# Tuning an antibody Fv against a Microgenomates plasmid stabilization protein

The surface covered by this antibody Fv had two characters: a helix rich in arginine and lysine, and neighboring strands where aromatic and small nonpolar side chains lay among charges of both signs. It belonged to a plasmid stabilization protein from the Microgenomates group.

Target sequence: MAYKIAYHRRVDKFFAHATQKERERIIKHIETIAQNPFTSYTNLSVLTGTLNGFRLRVGNIRVVYELDTKNQIIYVAKINHRGSIYTR

Starting Fv: VH: EVQLVESGGGLVQPGGSLRLSCAASGFTISDYYMHWVRQAPGKGLEWVASIDTTPVDTYYADSVKGRFTISADTSKNTAYLQMNSLRAEDTAVYYCAREGEDDDDSDYDALAYWGQGTLVTVSS VL: DIQMTQSPSSLSASVGDRVTITCRASQSIYKWLAWYQQKPGKAPKLLIYSASTLQSGVPSRFSGSRSGTDFTLTISSLQPEDFATYYCQQFLTNPSTFGQGTKVEIK

A model of the two together, with the target as the first chain:
Amino acid sequence: MAYKIAYHRRVDKFFAHATQKERERIIKHIETIAQNPFTSYTNLSVLTGTLNGFRLRVGNIRVVYELDTKNQIIYVAKINHRGSIYTR
Amino acid sequence: EVQLVESGGGLVQPGGSLRLSCAASGFTISDYYMHWVRQAPGKGLEWVASIDTTPVDTYYADSVKGRFTISADTSKNTAYLQMNSLRAEDTAVYYCAREGEDDDDSDYDALAYWGQGTLVTVSS
Amino acid sequence: DIQMTQSPSSLSASVGDRVTITCRASQSIYKWLAWYQQKPGKAPKLLIYSASTLQSGVPSRFSGSRSGTDFTLTISSLQPEDFATYYCQQFLTNPSTFGQGTKVEIK
């Protein structure tokens, strides 16, 4: 069952400044998860202290998203480079 | 202490221009999204524009696109709203506002700090 | 663009009443919603962010909740200083739209 994907405006900002190759790579991973959101993926971990929060690693990029299982939506909340100072 | 002080409001004729300033203190303007929000007399709040400077992105309400320009001067720690081709419906108190801080573990999406506003009156 | 529809547009209440105000988003915005209080002649004041998180310094009689696209601000026991206009604002997409406001008046 495919989940719908909603991108937070800060994620849209990240995509606007990313290369096309980087953007497409990240979107492909998110779309793969949306097709099977409960499948185990090696580059995916659960966010500590959340029921439906996850961290996805795509190279040096970290993607934070949350599942809304009731409405079958993935909310992509944040994207940062690993060790980015902009998260503080 | 975080402070935002708006200035530059006044009376202007339709078709005229004004530049609003938002002088910031207690924080570095380049670290945060800055917003302009307006309120026509007796009406609700309307989001107008926002800017982030790292990297520079600007966003506008459809009602002001092509007429208003948001900018920032990081050396003066000041945001600006250049308003051109003003119309009667642009009459409002204009507020400057700053978003709250975010980190990896929290979403602080809100306008946490507000100035006291500056009145723009567009009238013949 | 995402529309935020507040209801009611106004209400009258007495000190001590439980007051509820709702915002409905025209599409899913997850928890990315803030509530503000505004008194006449003053700038808005942030009350709640992320749908339910109370801003520092805001009295605990204020609370927020989310059910799907419906968001509720509750004042558990209305105080004289709570007579004001309340606004919601969504933060999922630009433009970051406000609701139309709800005026809470003394009965």

Numbering ran sequentially along each chain. Antibody residues are marked VH or VL, and unmarked residues are the target's. Nothing was assayed: all structures were predictions, and a computed interface score decided each outcome.

In the starting model, VH CDR-H2 met Lys13 and His17 on the helix, while the very acidic CDR-H3 faced Arg9, Arg10 and Lys78. VL set aromatic rings against His8, Glu66, Tyr75 and Ala77. Each mutant was built on the running best, initially this design, and compared with it.

## 1. VH Asp52Thr and VL Phe91Ile

VH Asp52 in CDR-H2 formed a salt bridge with Lys13, and the backbone of VL Phe91 in CDR-L3 hydrogen-bonded to His8 and Arg9. The mutant was predicted to bind far more weakly and was dropped.

It could not be placed reliably on the target. Losing either the charge or the ring might have been responsible.

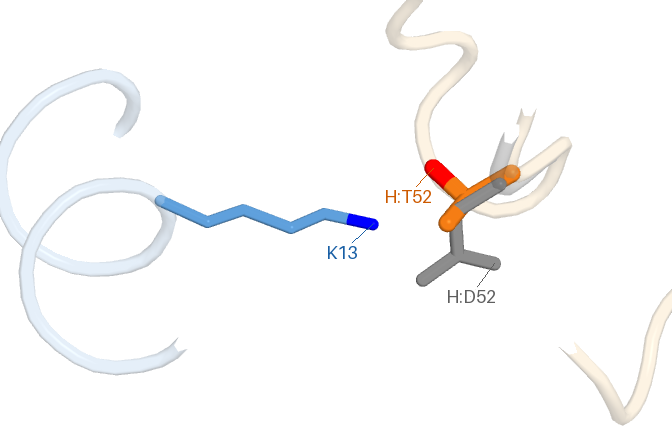
VH Asp52Thr overlaid on the earlier pose, with the old side chain gray, the new one orange and target Lys13 blue. These views use one predicted model apiece and draw its polar contacts as dashes; only those that persist from model to model count as bonds in the text.

## 2. VH Pro55Gln/Glu99Thr

VH Pro55 in CDR-H2 rested against Lys13 and His17, its backbone hydrogen-bonded to the lysine, while VH Glu99 in CDR-H3 paired with Arg9. By the score, this mutant was far inferior.

No dependable pose emerged. Proline restricts a loop's shape and glutamate complements arginine, so either loss could plausibly have loosened the hold on the helix.

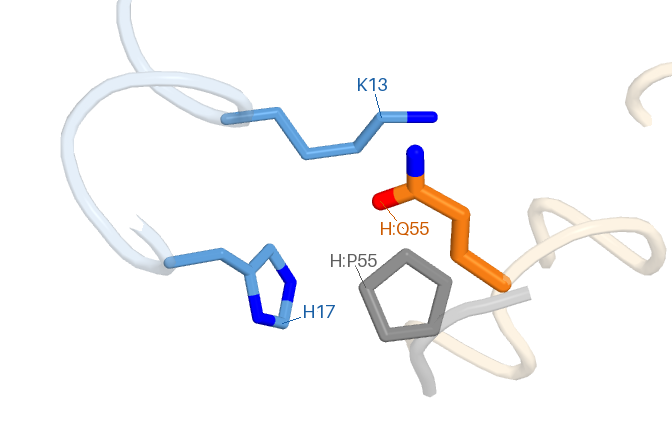
VH Pro55Gln beside target Lys13 and His17.

## 3. VL Phe91Tyr

This substitution added a hydroxyl to VL Phe91, whose hydrogen bonds to His8 and Arg9 came from its backbone. Predicted binding became much weaker.

The complex was too uncertain to read, and the original contacts did not explain the drop, since tyrosine offers the same backbone. Perhaps the ring occupied a space that could not accept an extra polar group.

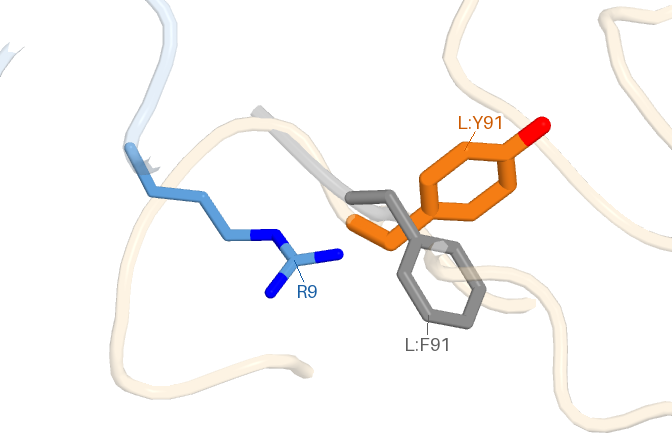
VL Phe91Tyr superimposed on the earlier pose, near target Arg9.

## 4. VH Asp52Asn

Here the carboxylate of VH Asp52, which paired with Lys13, became a neutral amide of similar size. The result was far inferior by the score.

There was no trustworthy pose to inspect. Because this lone substitution nearly preserved shape, it suggested that the negative charge facing Lys13 was what mattered.

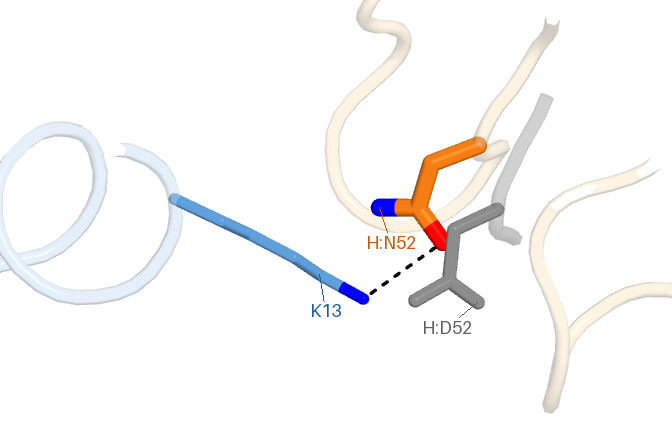
VH Asp52Asn next to target Lys13.

## 5. VH Asp52Gln/Ser106Asp

VH Asp52 bridged to Lys13, and VH Ser106 in CDR-H3 hydrogen-bonded through its backbone to Lys78. The double mutant was predicted to bind much more weakly, so the starting design remained the running best.

Its placement was again unreliable. The result fitted a need for charge at VH position 52, although the second substitution could have contributed.

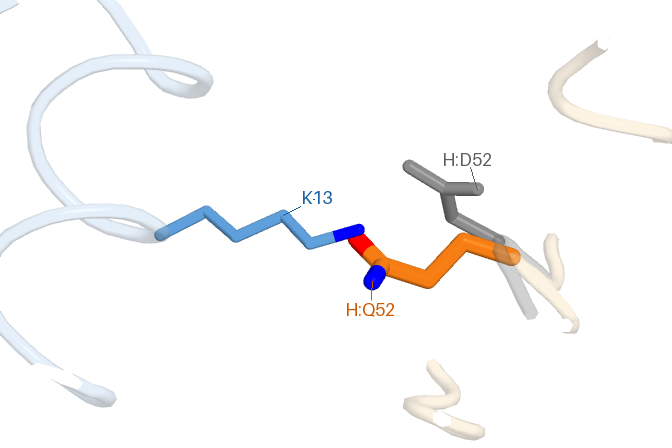
VH Asp52Gln laid over the earlier pose, with target Lys13.

## 6. VH Ser106Asp/Asp107Pro and VL Thr93Ser

Beside the backbone bond from VH Ser106 to Lys78, VH Asp107 formed salt bridges with Arg10 and Lys78 but sat near the like-charged Glu66. VL Thr93 only grazed Arg9. Predicted binding was essentially unchanged, and the mutant was not kept.

VH Pro107 lay against His8, Ala77 and Lys78, while VH Asp106 and VL Ser93 made only marginal contact. Arg10 lost its bridge to VH Asp109 but gained VH Glu99 and VH Tyr33 as partners. New packing may have offset the lost polar bonds. The tolerance of VH Ser106Asp here also pointed toward VH Asp52Gln as the problem in mutant 5.

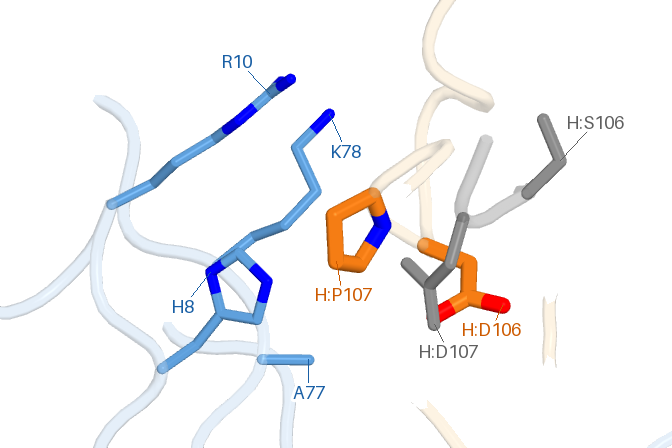
VH Ser106Asp/Asp107Pro among target His8, Arg10, Ala77 and Lys78.

## 7. VL Phe91Met

Flexible, nonpolar methionine replaced VL Phe91, the residue whose backbone held His8 and Arg9. This mutant was inferior by the score.

It gave no convincing pose. With isoleucine, tyrosine and methionine all appearing in poorer designs, the likeliest reading was that phenylalanine's particular shape supported the loop and that hydrophobicity alone was insufficient.

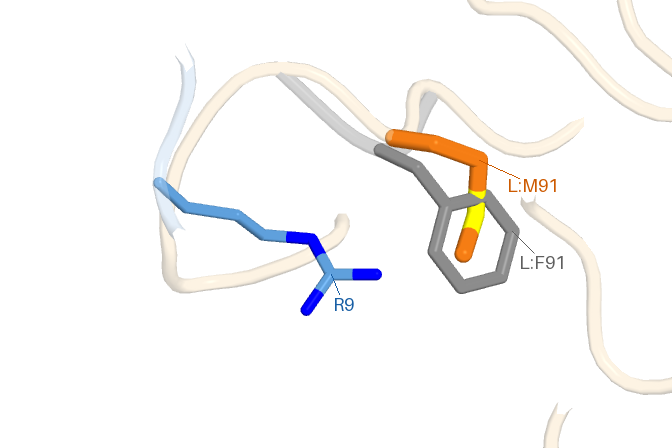
VL Phe91Met alongside target Arg9.

## 8. VL Tyr30Trp/Leu92Phe

VL Tyr30 in CDR-L1 hydrogen-bonded to Glu66 and leaned on Glu66 and Tyr75. VL Leu92 in CDR-L3 shared a backbone-to-backbone hydrogen bond with Arg9. The mutant was predicted to bind more tightly and became the running best.

Both hydrogen bonds survived. VL Trp30 extended its reach to Leu67 and Asp68, and VL Phe92 settled against Tyr7, His8 and Tyr75. CDR-H3 contacts also shifted: VH Asp102 replaced VH Asp107 as the salt-bridge partner of Lys78, and VH Asp109 lost its bonds to His8 and Arg9. The larger rings probably covered the strands more fully, though neither was tested alone.

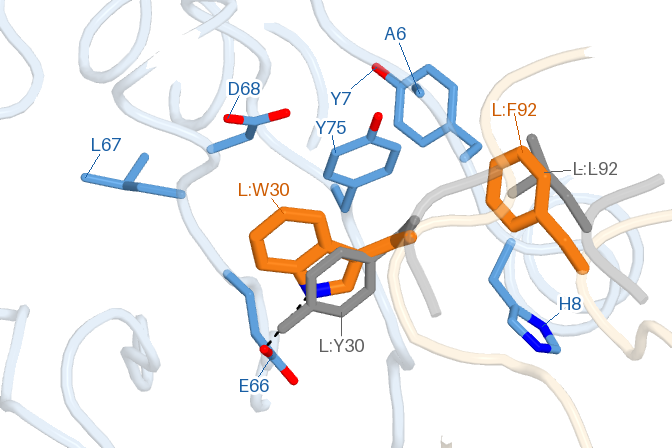
VL Tyr30Trp/Leu92Phe with target Tyr7, His8, Glu66, Leu67, Asp68 and Tyr75.

## 9. VH Asp31Gln/Asp52Ala/Asp103Tyr

VH Asp31 in CDR-H1 touched Arg88, VH Asp52 paired with Lys13, and the backbone of VH Asp103 in CDR-H3 bonded to Lys78. Replacing them left the design far inferior by the score.

No reliable complex was found. Removing so much negative charge opposite a basic surface was a plausible cause, and the change at VH position 52 might have sufficed.

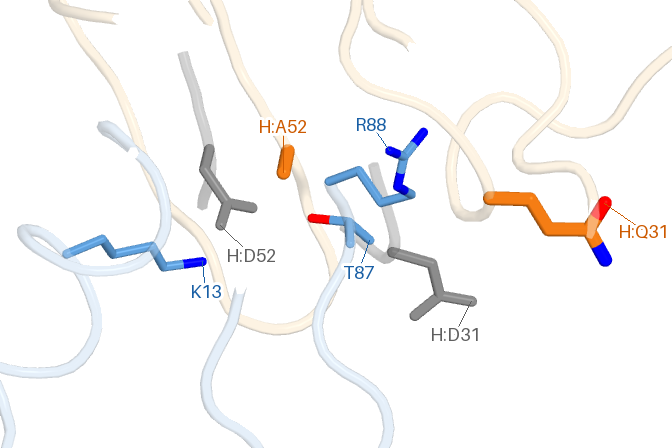
VH Asp31Gln/Asp52Ala near target Lys13, Thr87 and Arg88.

## 10. VH Tyr32Trp/Asp104Ser

VH Tyr32 in CDR-H1 lay against Arg88. VH Asp104 in CDR-H3 engaged Arg62 through packing, a salt bridge and a backbone hydrogen bond. Weaker binding was predicted, and the pair was discarded.

VH Trp32 found no consistent partner, and VH Ser104 merely brushed Lys78. Neighboring VH Asp105 lost Leu47 and Arg62, although VH Asp109 regained His8 and Arg9. Releasing Arg62 may have been the main cost, but the tryptophan could not be excluded.

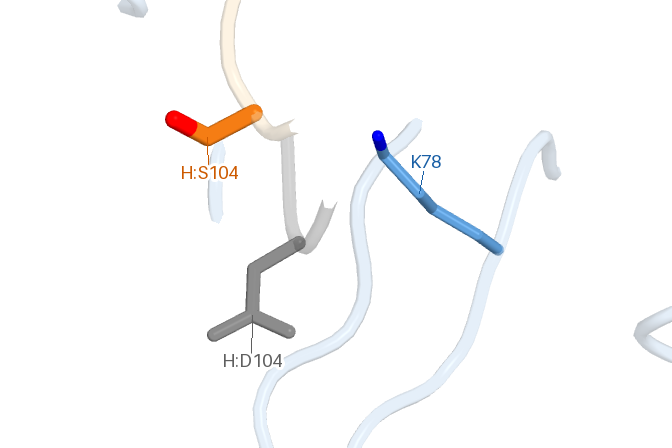
VH Asp104Ser near target Lys78, with the previous binder overlaid on the new pose.

## 11. VH Asp107Thr

In the running best, VH Asp107 lay against Arg10 and formed a salt bridge with it. The threonine mutant was superior by the score and was carried forward.

VH Thr107 packed against both Arg10 and Lys78. Arg10 picked up VH Glu99 and VH Tyr33, as in mutant 6, while VH Asp57 lost its bridge to Lys13. Both mutants suggested that an acid was dispensable at VH position 107 because another could serve Arg10. Neutrality may also have eased the repulsion from Glu66 implied by the starting model.

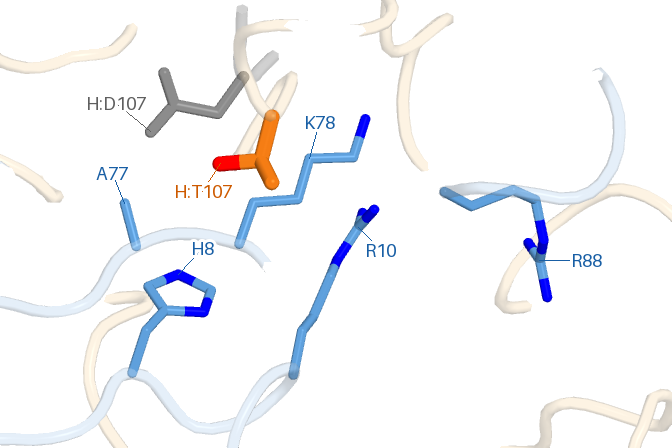
VH Asp107Thr amid target His8, Arg10, Ala77, Lys78 and Arg88.

## 12. VH Asp104Glu

This substitution lengthened VH Asp104, a salt-bridge and packing partner of Arg62, by one methylene. Predicted binding tightened, giving a new running best.

VH Glu104 kept Arg62, reached Tyr86 and made a backbone hydrogen bond to Lys78. Extra reach with the charge preserved seemed to suit this spot, consistent with the poorer result for the serine-containing mutant.

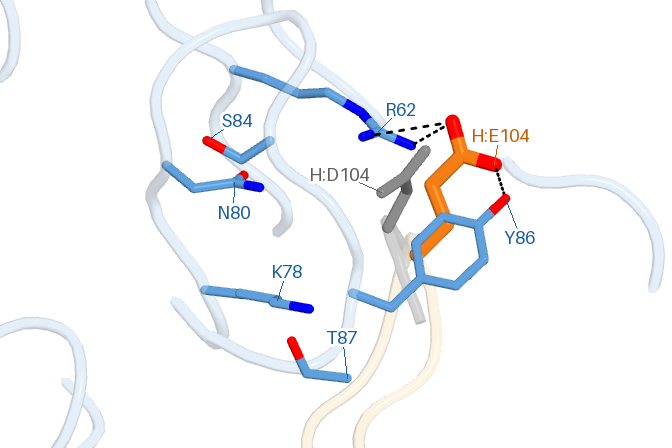
VH Asp104Glu with target Arg62, Lys78, Asn80, Ser84, Tyr86 and Thr87.

## 13. VH Ser30Tyr and VL Ser28Asn

VH Ser30 in CDR-H1 scarcely reached Arg88, and VL Ser28 in CDR-L1 hydrogen-bonded to Tyr75. The combination was predicted to bind far more weakly and was set aside.

VL Asn28 retained the Tyr75 bond, and VH Tyr30 made no stable contact. VH Glu104 lost its backbone bond to Lys78, while VH Asp57 gained polar contacts with Lys13 and His17. These modest changes did not explain so large a drop.

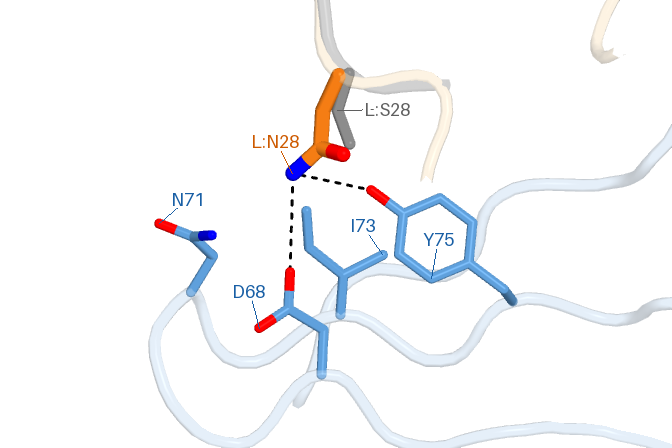
VL Ser28Asn beside target Asp68, Asn71, Ile73 and Tyr75.

## 14. VH Tyr32Arg/Val56Pro/Tyr59Trp

All three original residues were peripheral: VH Tyr32 now only skimmed Arg88, and in CDR-H2, VH Val56 grazed His17 and VH Tyr59 grazed Lys13. Superior by the score, this mutant became the running best.

VH Trp59 packed against Lys13, whereas VH Arg32 and VH Pro56 stayed marginal. VH Asp57 bridged to Lys13 and hydrogen-bonded to His17. A broad ring against the lysine's aliphatic stem, or a loop stiffened by proline, might have helped, but the contributions were not separated.

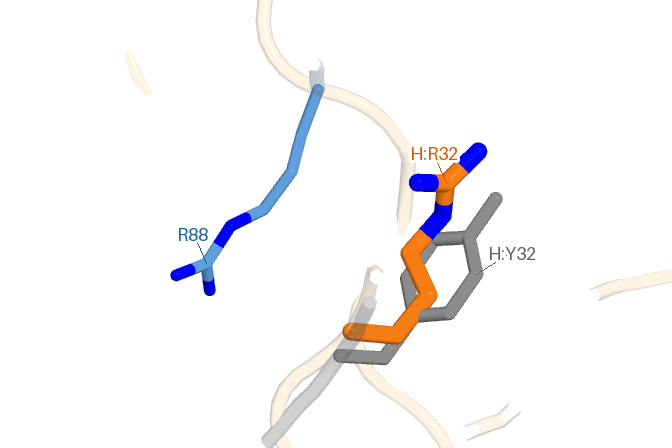
VH Tyr32Arg next to target Arg88.

## 15. VH Asp52Leu/Asp105Phe and VL Trp30Tyr

VH Asp52 now bridged to both Lys13 and Arg88, and VH Asp105 touched Leu47 and paired with Arg55. VL Trp30 covered Glu66, Leu67, Asp68 and Tyr75. Much weaker binding was predicted, so the running best stood.

VH Leu52 still touched Lys13 but could form no salt bridge, and VH Pro55 lost its hold on that lysine. VH Phe105 had no lasting contact, and VL Tyr30 gave up Leu67 and Asp68. Each substitution removed interactions, so all could have shared the blame.

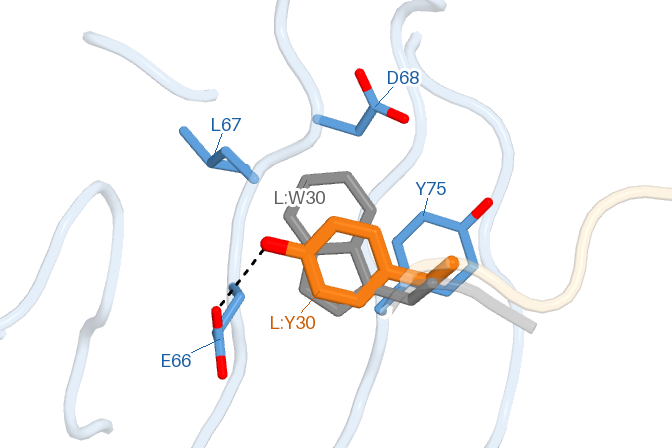
VL Trp30Tyr with target Glu66, Leu67, Asp68 and Tyr75.

## 16. VL Thr93Lys/Ser96Thr

VL Thr93 and VL Ser96, both in CDR-L3, made only glancing contact with Arg9. The mutant was predicted to bind more tightly and was kept.

VL Lys93 formed a salt bridge with Asp12 and hydrogen-bonded to the backbone of Tyr7. VL Thr96 remained peripheral, and VH Tyr33 lost contact with Lys13. Reaching an acid on this largely basic helix was a plausible source of the gain, though the lysine was never tested alone.

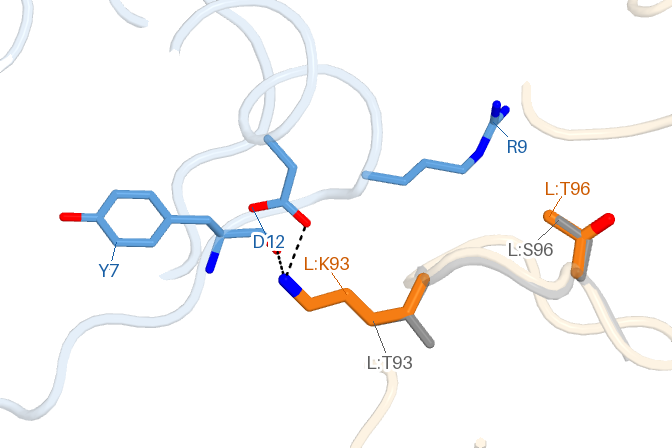
VL Thr93Lys/Ser96Thr near target Tyr7, Arg9 and Asp12.

## The final design and what the predictions favored

Mutant 16 was the overall best, far superior to the start by the score. It carried VH Tyr32Arg/Val56Pro/Tyr59Trp/Asp104Glu/Asp107Thr and VL Tyr30Trp/Leu92Phe/Thr93Lys/Ser96Thr.

Final Fv: VH: EVQLVESGGGLVQPGGSLRLSCAASGFTISDRYMHWVRQAPGKGLEWVASIDTTPPDTWYADSVKGRFTISADTSKNTAYLQMNSLRAEDTAVYYCAREGEDDEDSTYDALAYWGQGTLVTVSS VL: DIQMTQSPSSLSASVGDRVTITCRASQSIWKWLAWYQQKPGKAPKLLIYSASTLQSGVPSRFSGSRSGTDFTLTISSLQPEDFATYYCQQFFKNPTTFGQGTKVEIK

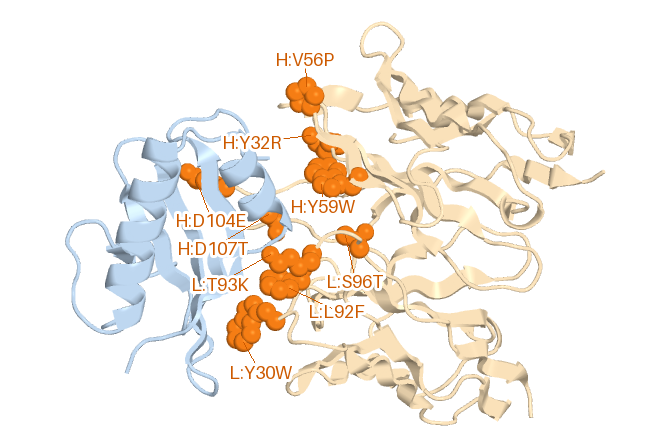
The whole final complex, with the target pale blue, the Fv pale orange and side chains that differ from the start as orange spheres.

The predictions favored well-placed VH acids opposite the target's basic residues. The clearest cases were aspartate at VH 52, facing Lys13, and glutamate at VH 104, facing Arg62. In the final model, acids at VH 57, 99, 102, 105 and 109 completed the network around Arg9, Arg10, Lys13, Arg55 and Lys78. VH 107, however, did better as a neutral threonine packed against Arg10 and Lys78.

In VL, they favored phenylalanine at position 91 and, as a pair, tryptophan at 30 and phenylalanine at 92 over the surface around Tyr75, with the CDR-L3 backbone bonds to His8 and Arg9 intact. Lysine at VL 93 toward Asp12 and tryptophan at VH 59 against Lys13 also belonged to favored combinations.

The changes to avoid, by these predictions, were neutralizing VH Asp52, replacing VL Phe91 even conservatively and, less certainly, removing VH Pro55 or the CDR-H3 acids that met Arg9, Arg55 and Arg62.